# A nanobody against the ribonuclease P protein component

The starting design is a nanobody that sits on its target, the ribonuclease P protein component from Pseudomonadota, almost entirely through CDR3. All structures and effects described here come from a structural model and, though plausible, have not been checked by experiment.

Target sequence: MPGPAADAQTGHRPQGFPIRLRLTRAADFEAVFKQGRRSADRLFTVLYRPSGFEHSRLGMTTSAKRLRTAVARNRVRRQVRESFRQGGIRDLGLDIVVLVRETAATATNADIRSSLAGHWRRLQRDMLPQS

Starting design: QVQLVESGGGLVQAGGSLRLSCAASGLTFSTYTMGWFRQAPGKEREFVAAISRRGRTYYADSVKGRFTISRDNSKNTQYLQMNSLKPEDTAVYYCAASKFARPLRESEYGYWGQGTQVTVSS

Modelled complex:
Amino acid sequence: MPGPAADAQTGHRPQGFPIRLRLTRAADFEAVFKQGRRSADRLFTVLYRPSGFEHSRLGMTTSAKRLRTAVARNRVRRQVRESFRQGGIRDLGLDIVVLVRETAATATNADIRSSLAGHWRRLQRDMLPQS
Amino acid sequence: QVQLVESGGGLVQAGGSLRLSCAASGLTFSTYTMGWFRQAPGKEREFVAAISRRGRTYYADSVKGRFTISRDNSKNTQYLQMNSLKPEDTAVYYCAASKFARPLRESEYGYWGQGTQVTVSS
Repeated sequence: MPGPAADAQTGHRPQGFPIRLRLTRAADFEAVFKQGRRSADRLFTVLYRPSGFEHSRLGMTTSAKRLRTAVARNRVRRQVRESFRQGGIRDLGLDIVVLVRETAATATNADIRSSLAGHWRRLQRDMLPQS
Repeated sequence: QVQLVESGGGLVQAGGSLRLSCAASGLTFSTYTMGWFRQAPGKEREFVAAISRRGRTYYADSVKGRFTISRDNSKNTQYLQMNSLKPEDTAVYYCAASKFARPLRESEYGYWGQGTQVTVSS
């Protein structure tokens, strides 16, 4: 007989994006917009500043003007959340806002992942070594 | 929890000197850039000085040549030696810490002290 529930989920399941990792207050978004450092490429602009916590928080902006369908908006949001969870930035103590550019609507998921990984490396380079 | 505690403020006559200290706890001090900011009544808080984990120093133009920032990692403490003080230096002085490598703006510091008053009389 097969072993016990050996479909042991990796630590990559959605349980890694609880409410405390979400940037939700308008004032917090505004602080990041006005005072944050900036990393930009063809698909995204990423703004970031210290969160005041040991953990990072993620906010996103998408618009029907830039991403015309709910399907497109939801696809990009999911990719951003998955990348944030996996990208080694959750413990950097940053408030991060991802501004989704129109070009992301037609980008492949691979292009989106590659772009976000590049942004996370830039954020990490701004930080002092952790170990 | 992280605490930054300033000391050494007070009243001094113009031309005098003060040395501020900031003791840190709850963080790995040697891995942070440390800074000093100040806020005069009715004004925005402004950058004064910063010192990187490797000892590189940065100063606001208004204090360059008069103020010296330093750090002692064995004591988890940074210092601001303030010489040739002017009435314009009167402010609450704040210790701050950042994980950024070169944080010159207030918004780039994640931890702050309560502040210590420095008053320079003419």

Numbering is sequential along each chain and follows no antibody scheme. The binder's F100 lies against target R37, Y48, P50, D126 and M127. On either side of it, K99 touches target M127 and A101 makes a backbone-to-backbone hydrogen bond with target D126. Target R37 forms a salt bridge with binder E108 and a hydrogen bond with the backbone of binder R102. The binder's R105 and S107 both hydrogen-bond to the backbone of target Q35, while R53 in CDR2 rests on target P129.

Each design is made from, and compared with, the working design, meaning the best one so far.

## 1. E108→N

With E108→N in CDR3, predicted affinity decreases sharply. Asparagine is polar but neutral, so it cannot replace the salt bridge to target R37, and the binder is no longer placed reliably. The lost charge is the likely cause.

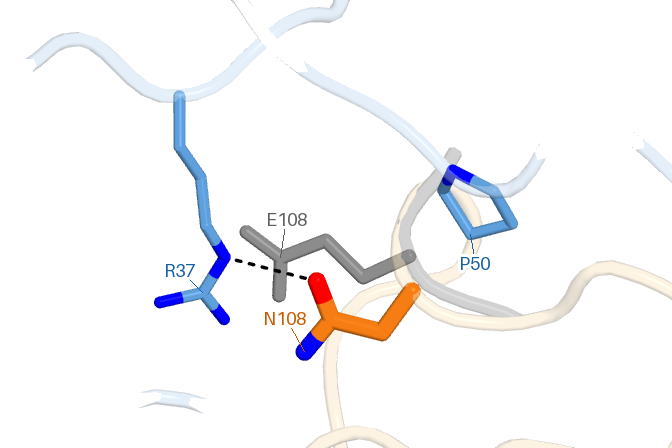
E108→N beside target R37 and P50, with the old side chain in gray, the new one in orange and target residues in blue. Dashes in these pictures mark polar contacts in a single prediction; the text follows the consensus of the predictions, so the two can differ.

## 2. S107→T

S107→T in CDR3 leaves predicted affinity about the same and is not kept. Threonine still touches target Q35 but lacks serine's hydrogen bond to its backbone, which suggests that this bond contributes little.

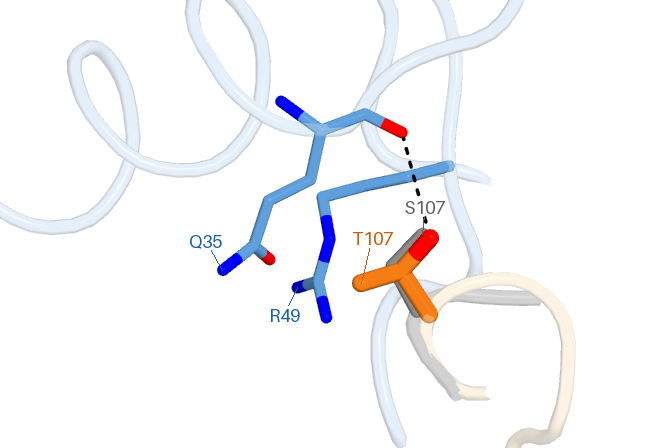
S107→T with target Q35 and R49.

## 3. R105→Y

The CDR3 mutation R105→Y ranks far worse. Arginine hydrogen-bonds to the backbone of target Q35, although it lies near the like charge of target R37. Tyrosine removes that charge, yet leaves the binder without a dependable position. Arginine's long, flexible hydrogen-bond donor may be worth more than any repulsion costs.

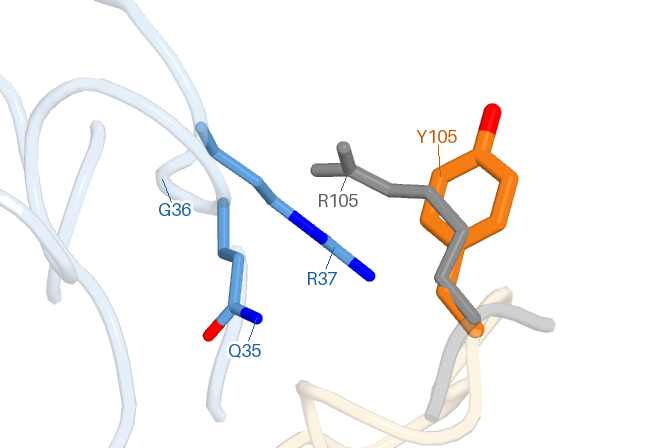
R105→Y with target Q35, G36 and R37.

## 4. Y32→F

Y32→F in CDR1 comes out level in the prediction, so tyrosine stays. Neither ring makes lasting contact with the target. Elsewhere, binder K99 gains contact with target L92 and binder A101 with target P129, to no evident benefit.

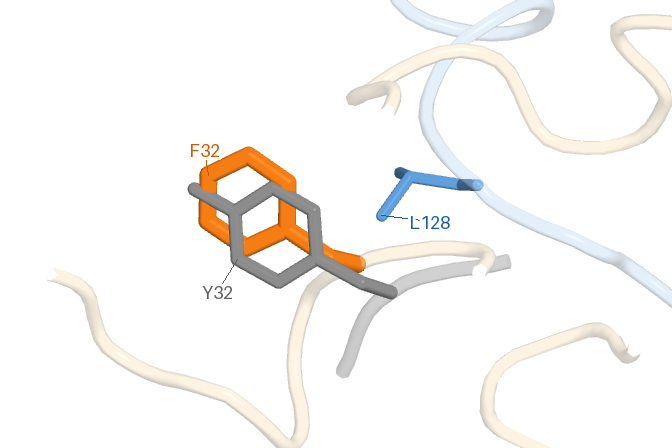
Y32→F with target L128.

## 5. K99→Y

K99→Y in CDR3 is predicted to diminish binding greatly. Lysine lies against target M127, whereas the tyrosine design finds no convincing fit. A broad, rigid ring may be too bulky for this spot.

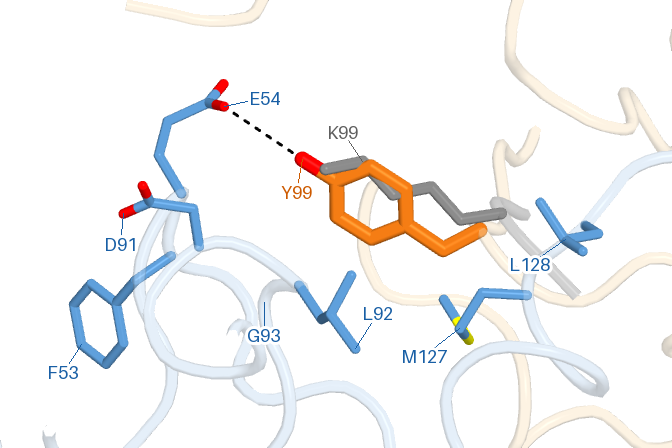
K99→Y among target residues including L92, G93, M127 and L128.

## 6. A101→F/E108→L

Together, the CDR3 mutations A101→F/E108→L come out far behind in the prediction. Beforehand, A101 pairs with the backbone of target D126 and E108 with the charge of target R37. Afterwards, the binder's placement is uncertain. Leucine cannot form the salt bridge and phenylalanine adds bulk, but this design does not separate the two effects.

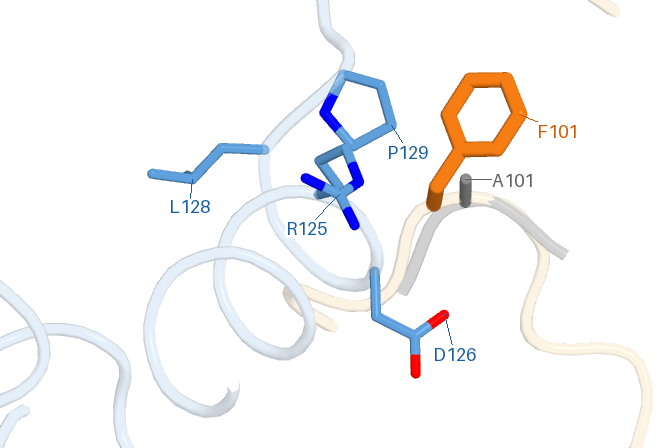
A101→F with target R125, D126, L128 and P129.

## 7. K99→V

With K99→V, predicted affinity increases. Valine keeps the contact with target M127, and the backbone of binder S107 gains a hydrogen bond to target R49. A compact nonpolar side chain plausibly suits the methionine better than a charged lysine or a large tyrosine does. This becomes the working design.

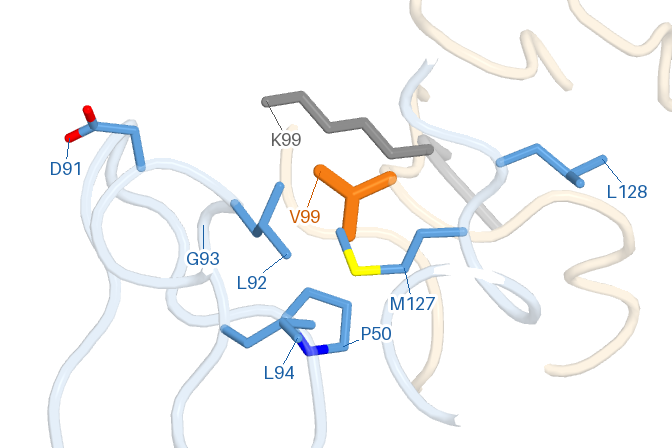
K99→V among target residues including P50, L92, L94 and M127.

## 8. E108→L

Predicted affinity is much lower with E108→L alone. The salt bridge to target R37 is gone, and no trustworthy arrangement of the complex emerges. Leucine is roughly glutamate's size, so filling the space appears to be no substitute for the charge. This mutation could by itself account for design 6, leaving the effect of A101→F unknown.

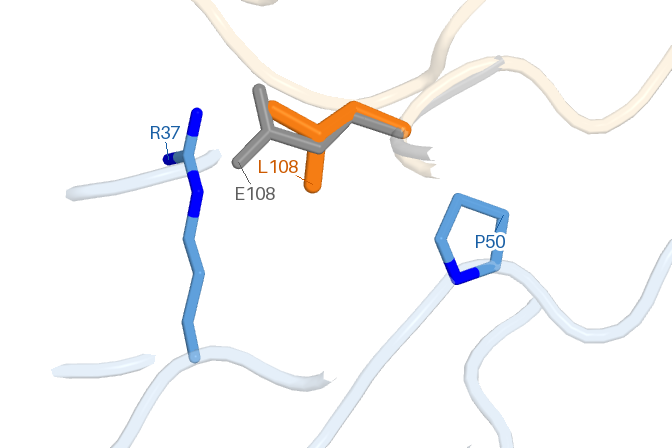
E108→L laid onto the earlier design's pose, with target R37 and P50.

## 9. G110→Y/Y111→F

G110→Y/Y111→F, at the end of CDR3, ranks far worse. In the working design, G110 grazes target P50 and G52, while Y111 lies against target G52 and hydrogen-bonds to the backbone of target F53. The mutant has no well-defined position on the target. Crowding at 110, loss of glycine's flexibility or removal of the hydroxyl at 111 could each be responsible.

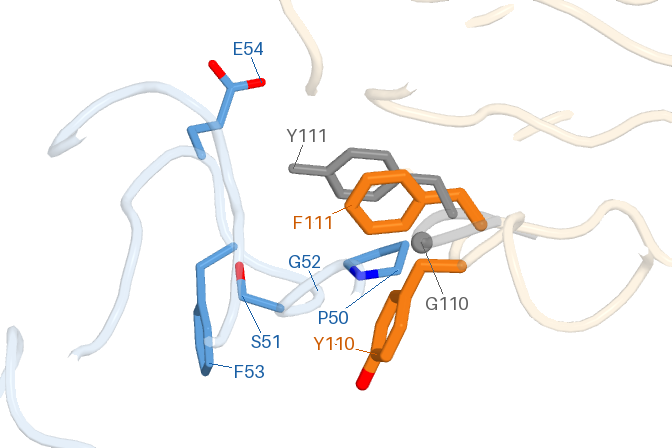
G110→Y/Y111→F beside the target stretch from P50 to E54.

## 10. A101→K

A101→K makes no appreciable difference to predicted affinity and is not carried forward. Lysine keeps the backbone pairing with target D126 and the contact with target L128. It adds a hydrogen bond to the backbone of target R125 and contacts with target D126 and M127. Target L128 also gains a contact with binder R53 and a backbone pairing with binder V99. However, binder R105 loses its bond to target Q35, which may offset these gains.

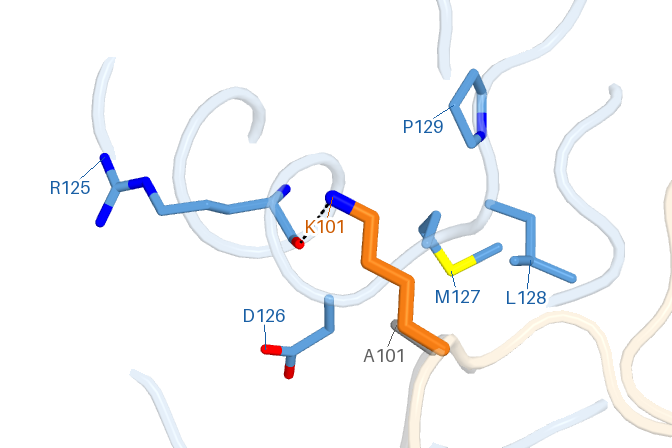
A101→K beside the target stretch from R125 to P129.

## 11. R54→I/V99→I

Predicted affinity decreases with R54→I/V99→I. In CDR2, R54 only brushes target Q130, and its replacement meets target Q130 and S131 just as lightly. Isoleucine at 99 reaches target G93 and L94 as well as M127, so the design falls behind despite broader contact. Either a tighter fit at 99 or the loss of arginine at 54 might be the cause.

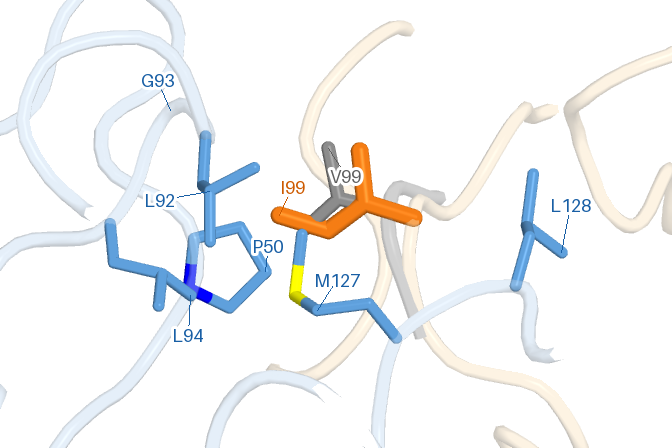
V99→I among target residues including G93, L94 and M127.

## 12. L27→I

The CDR1 mutation L27→I ranks about the same, and leucine stays. Both isomers make only glancing contact with target E54, so their difference in branching probably matters little.

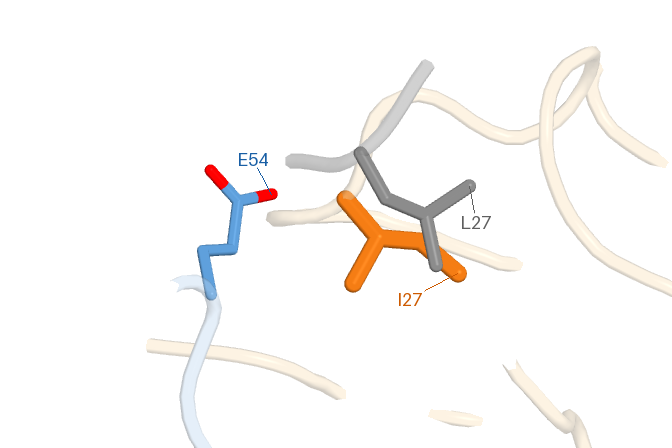
L27→I with target E54.

## 13. T31→K/S107→G

T31→K/S107→G is predicted to boost binding. Position 31 in CDR1 has no consistent target contact before or after. Glycine at 107 gives up serine's contact with target Q35 but keeps the hydrogen bond from its own backbone to target R49. Glycine may let the loop settle more easily, but the contacts do not explain the gain, and neither mutation can take sole credit. Both join V99 in the working design.

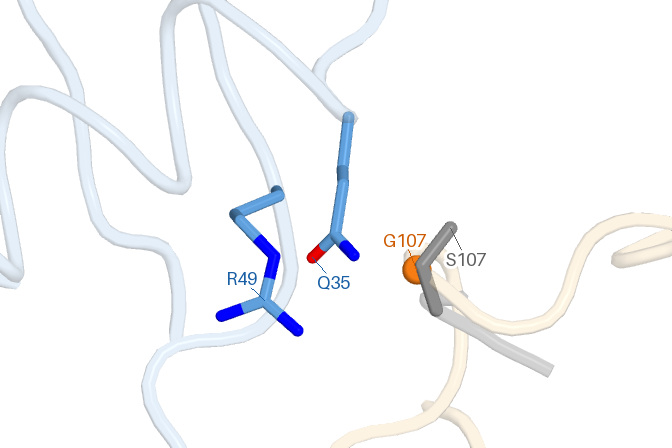
S107→G with target Q35 and R49.

## 14. E108→Y

E108→Y comes out far behind in the prediction. Glutamate both lies against target R37 and forms a salt bridge with it, while with tyrosine the binder cannot be placed with any certainty. Aromatic rings can stack on arginine, but here that apparently cannot stand in for a negative charge.

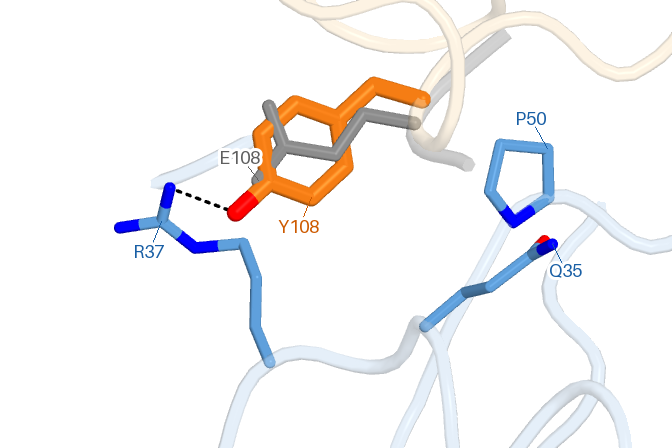
E108→Y with target Q35, R37 and P50.

## 15. F100→I

With F100→I in CDR3, predicted affinity is far lower. Phenylalanine spans target R37, Y48, R49, P50, L94 and D126, of which isoleucine reaches only R37 and P50. Binder R105 is also no longer close to the like charge of target R37, but any relief fails to compensate. The site seems to need the breadth of a flat ring as well as its nonpolar character.

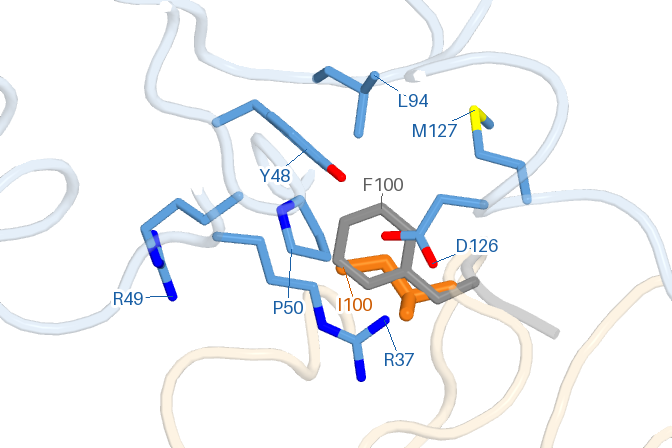
F100→I with target R37, Y48, R49, P50, L94, D126 and M127.

## 16. A101→G

Predicted affinity holds steady with A101→G, so alanine is retained. The backbone pairing with target D126 survives removal of the methyl group. Since lysine is also tolerated, this position probably contributes mainly through its backbone.

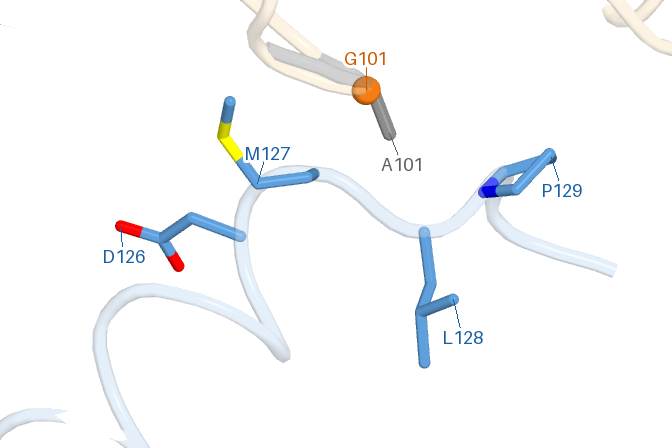
A101→G beside the target stretch from D126 to P129.

## 17. E108→D

E108→D comes out ahead in the prediction and is kept. Aspartate preserves the salt bridge to target R37, though it no longer lies against that residue as glutamate does. The backbone of binder Y109 also gains a hydrogen bond to target R49. The shorter acid may draw the loop closer to the target strand while supplying the charge that asparagine, leucine and tyrosine lack.

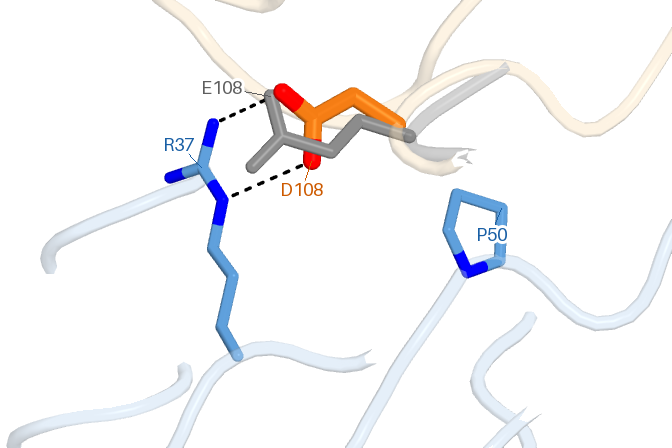
E108→D with target R37 and P50.

## The final design

Design 17 is the best overall. It carries T31→K/K99→V/S107→G/E108→D, its predicted affinity is far higher than that of the starting design, and its interface is modelled with confidence.

Final sequence: QVQLVESGGGLVQAGGSLRLSCAASGLTFSKYTMGWFRQAPGKEREFVAAISRRGRTYYADSVKGRFTISRDNSKNTQYLQMNSLKPEDTAVYYCAASVFARPLREGDYGYWGQGTQVTVSS

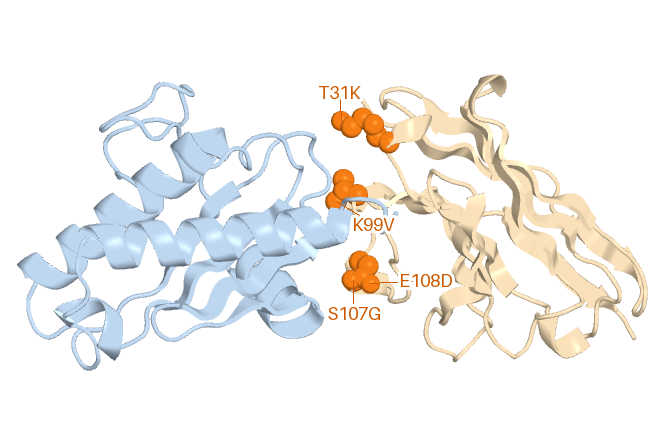
The whole final complex, with the target in pale blue, the binder in pale orange and side chains that differ from the start as orange spheres.

## What this target wants from a binder

The predictions favor a CDR3 built around target R37 and the neighboring patch of Y48, P50, L94 and M127. Binder position 108 needs an acid to pair with that arginine, with aspartate ranking above glutamate. Position 100 favors phenylalanine's broad ring, and 99 a compact valine against target P50 and M127. Arginine at 105 is worth keeping for its bond to the backbone of target Q35, despite the nearby positive charge.

The binder's backbone supplies further hydrogen bonds, from 101 to target D126, from 102 to target R37, and from 107 and 109 to target R49. Small residues suit 107, while 101 accepts glycine, alanine or lysine. Conservative CDR1 mutations at 27 and 32 have little predicted effect.

The predictions argue against a neutral residue at 108, isoleucine at 100, and tyrosine at 99 or 105. They also disfavor G110→Y/Y111→F and, less strongly, R54→I/V99→I, although each is tested only as a pair.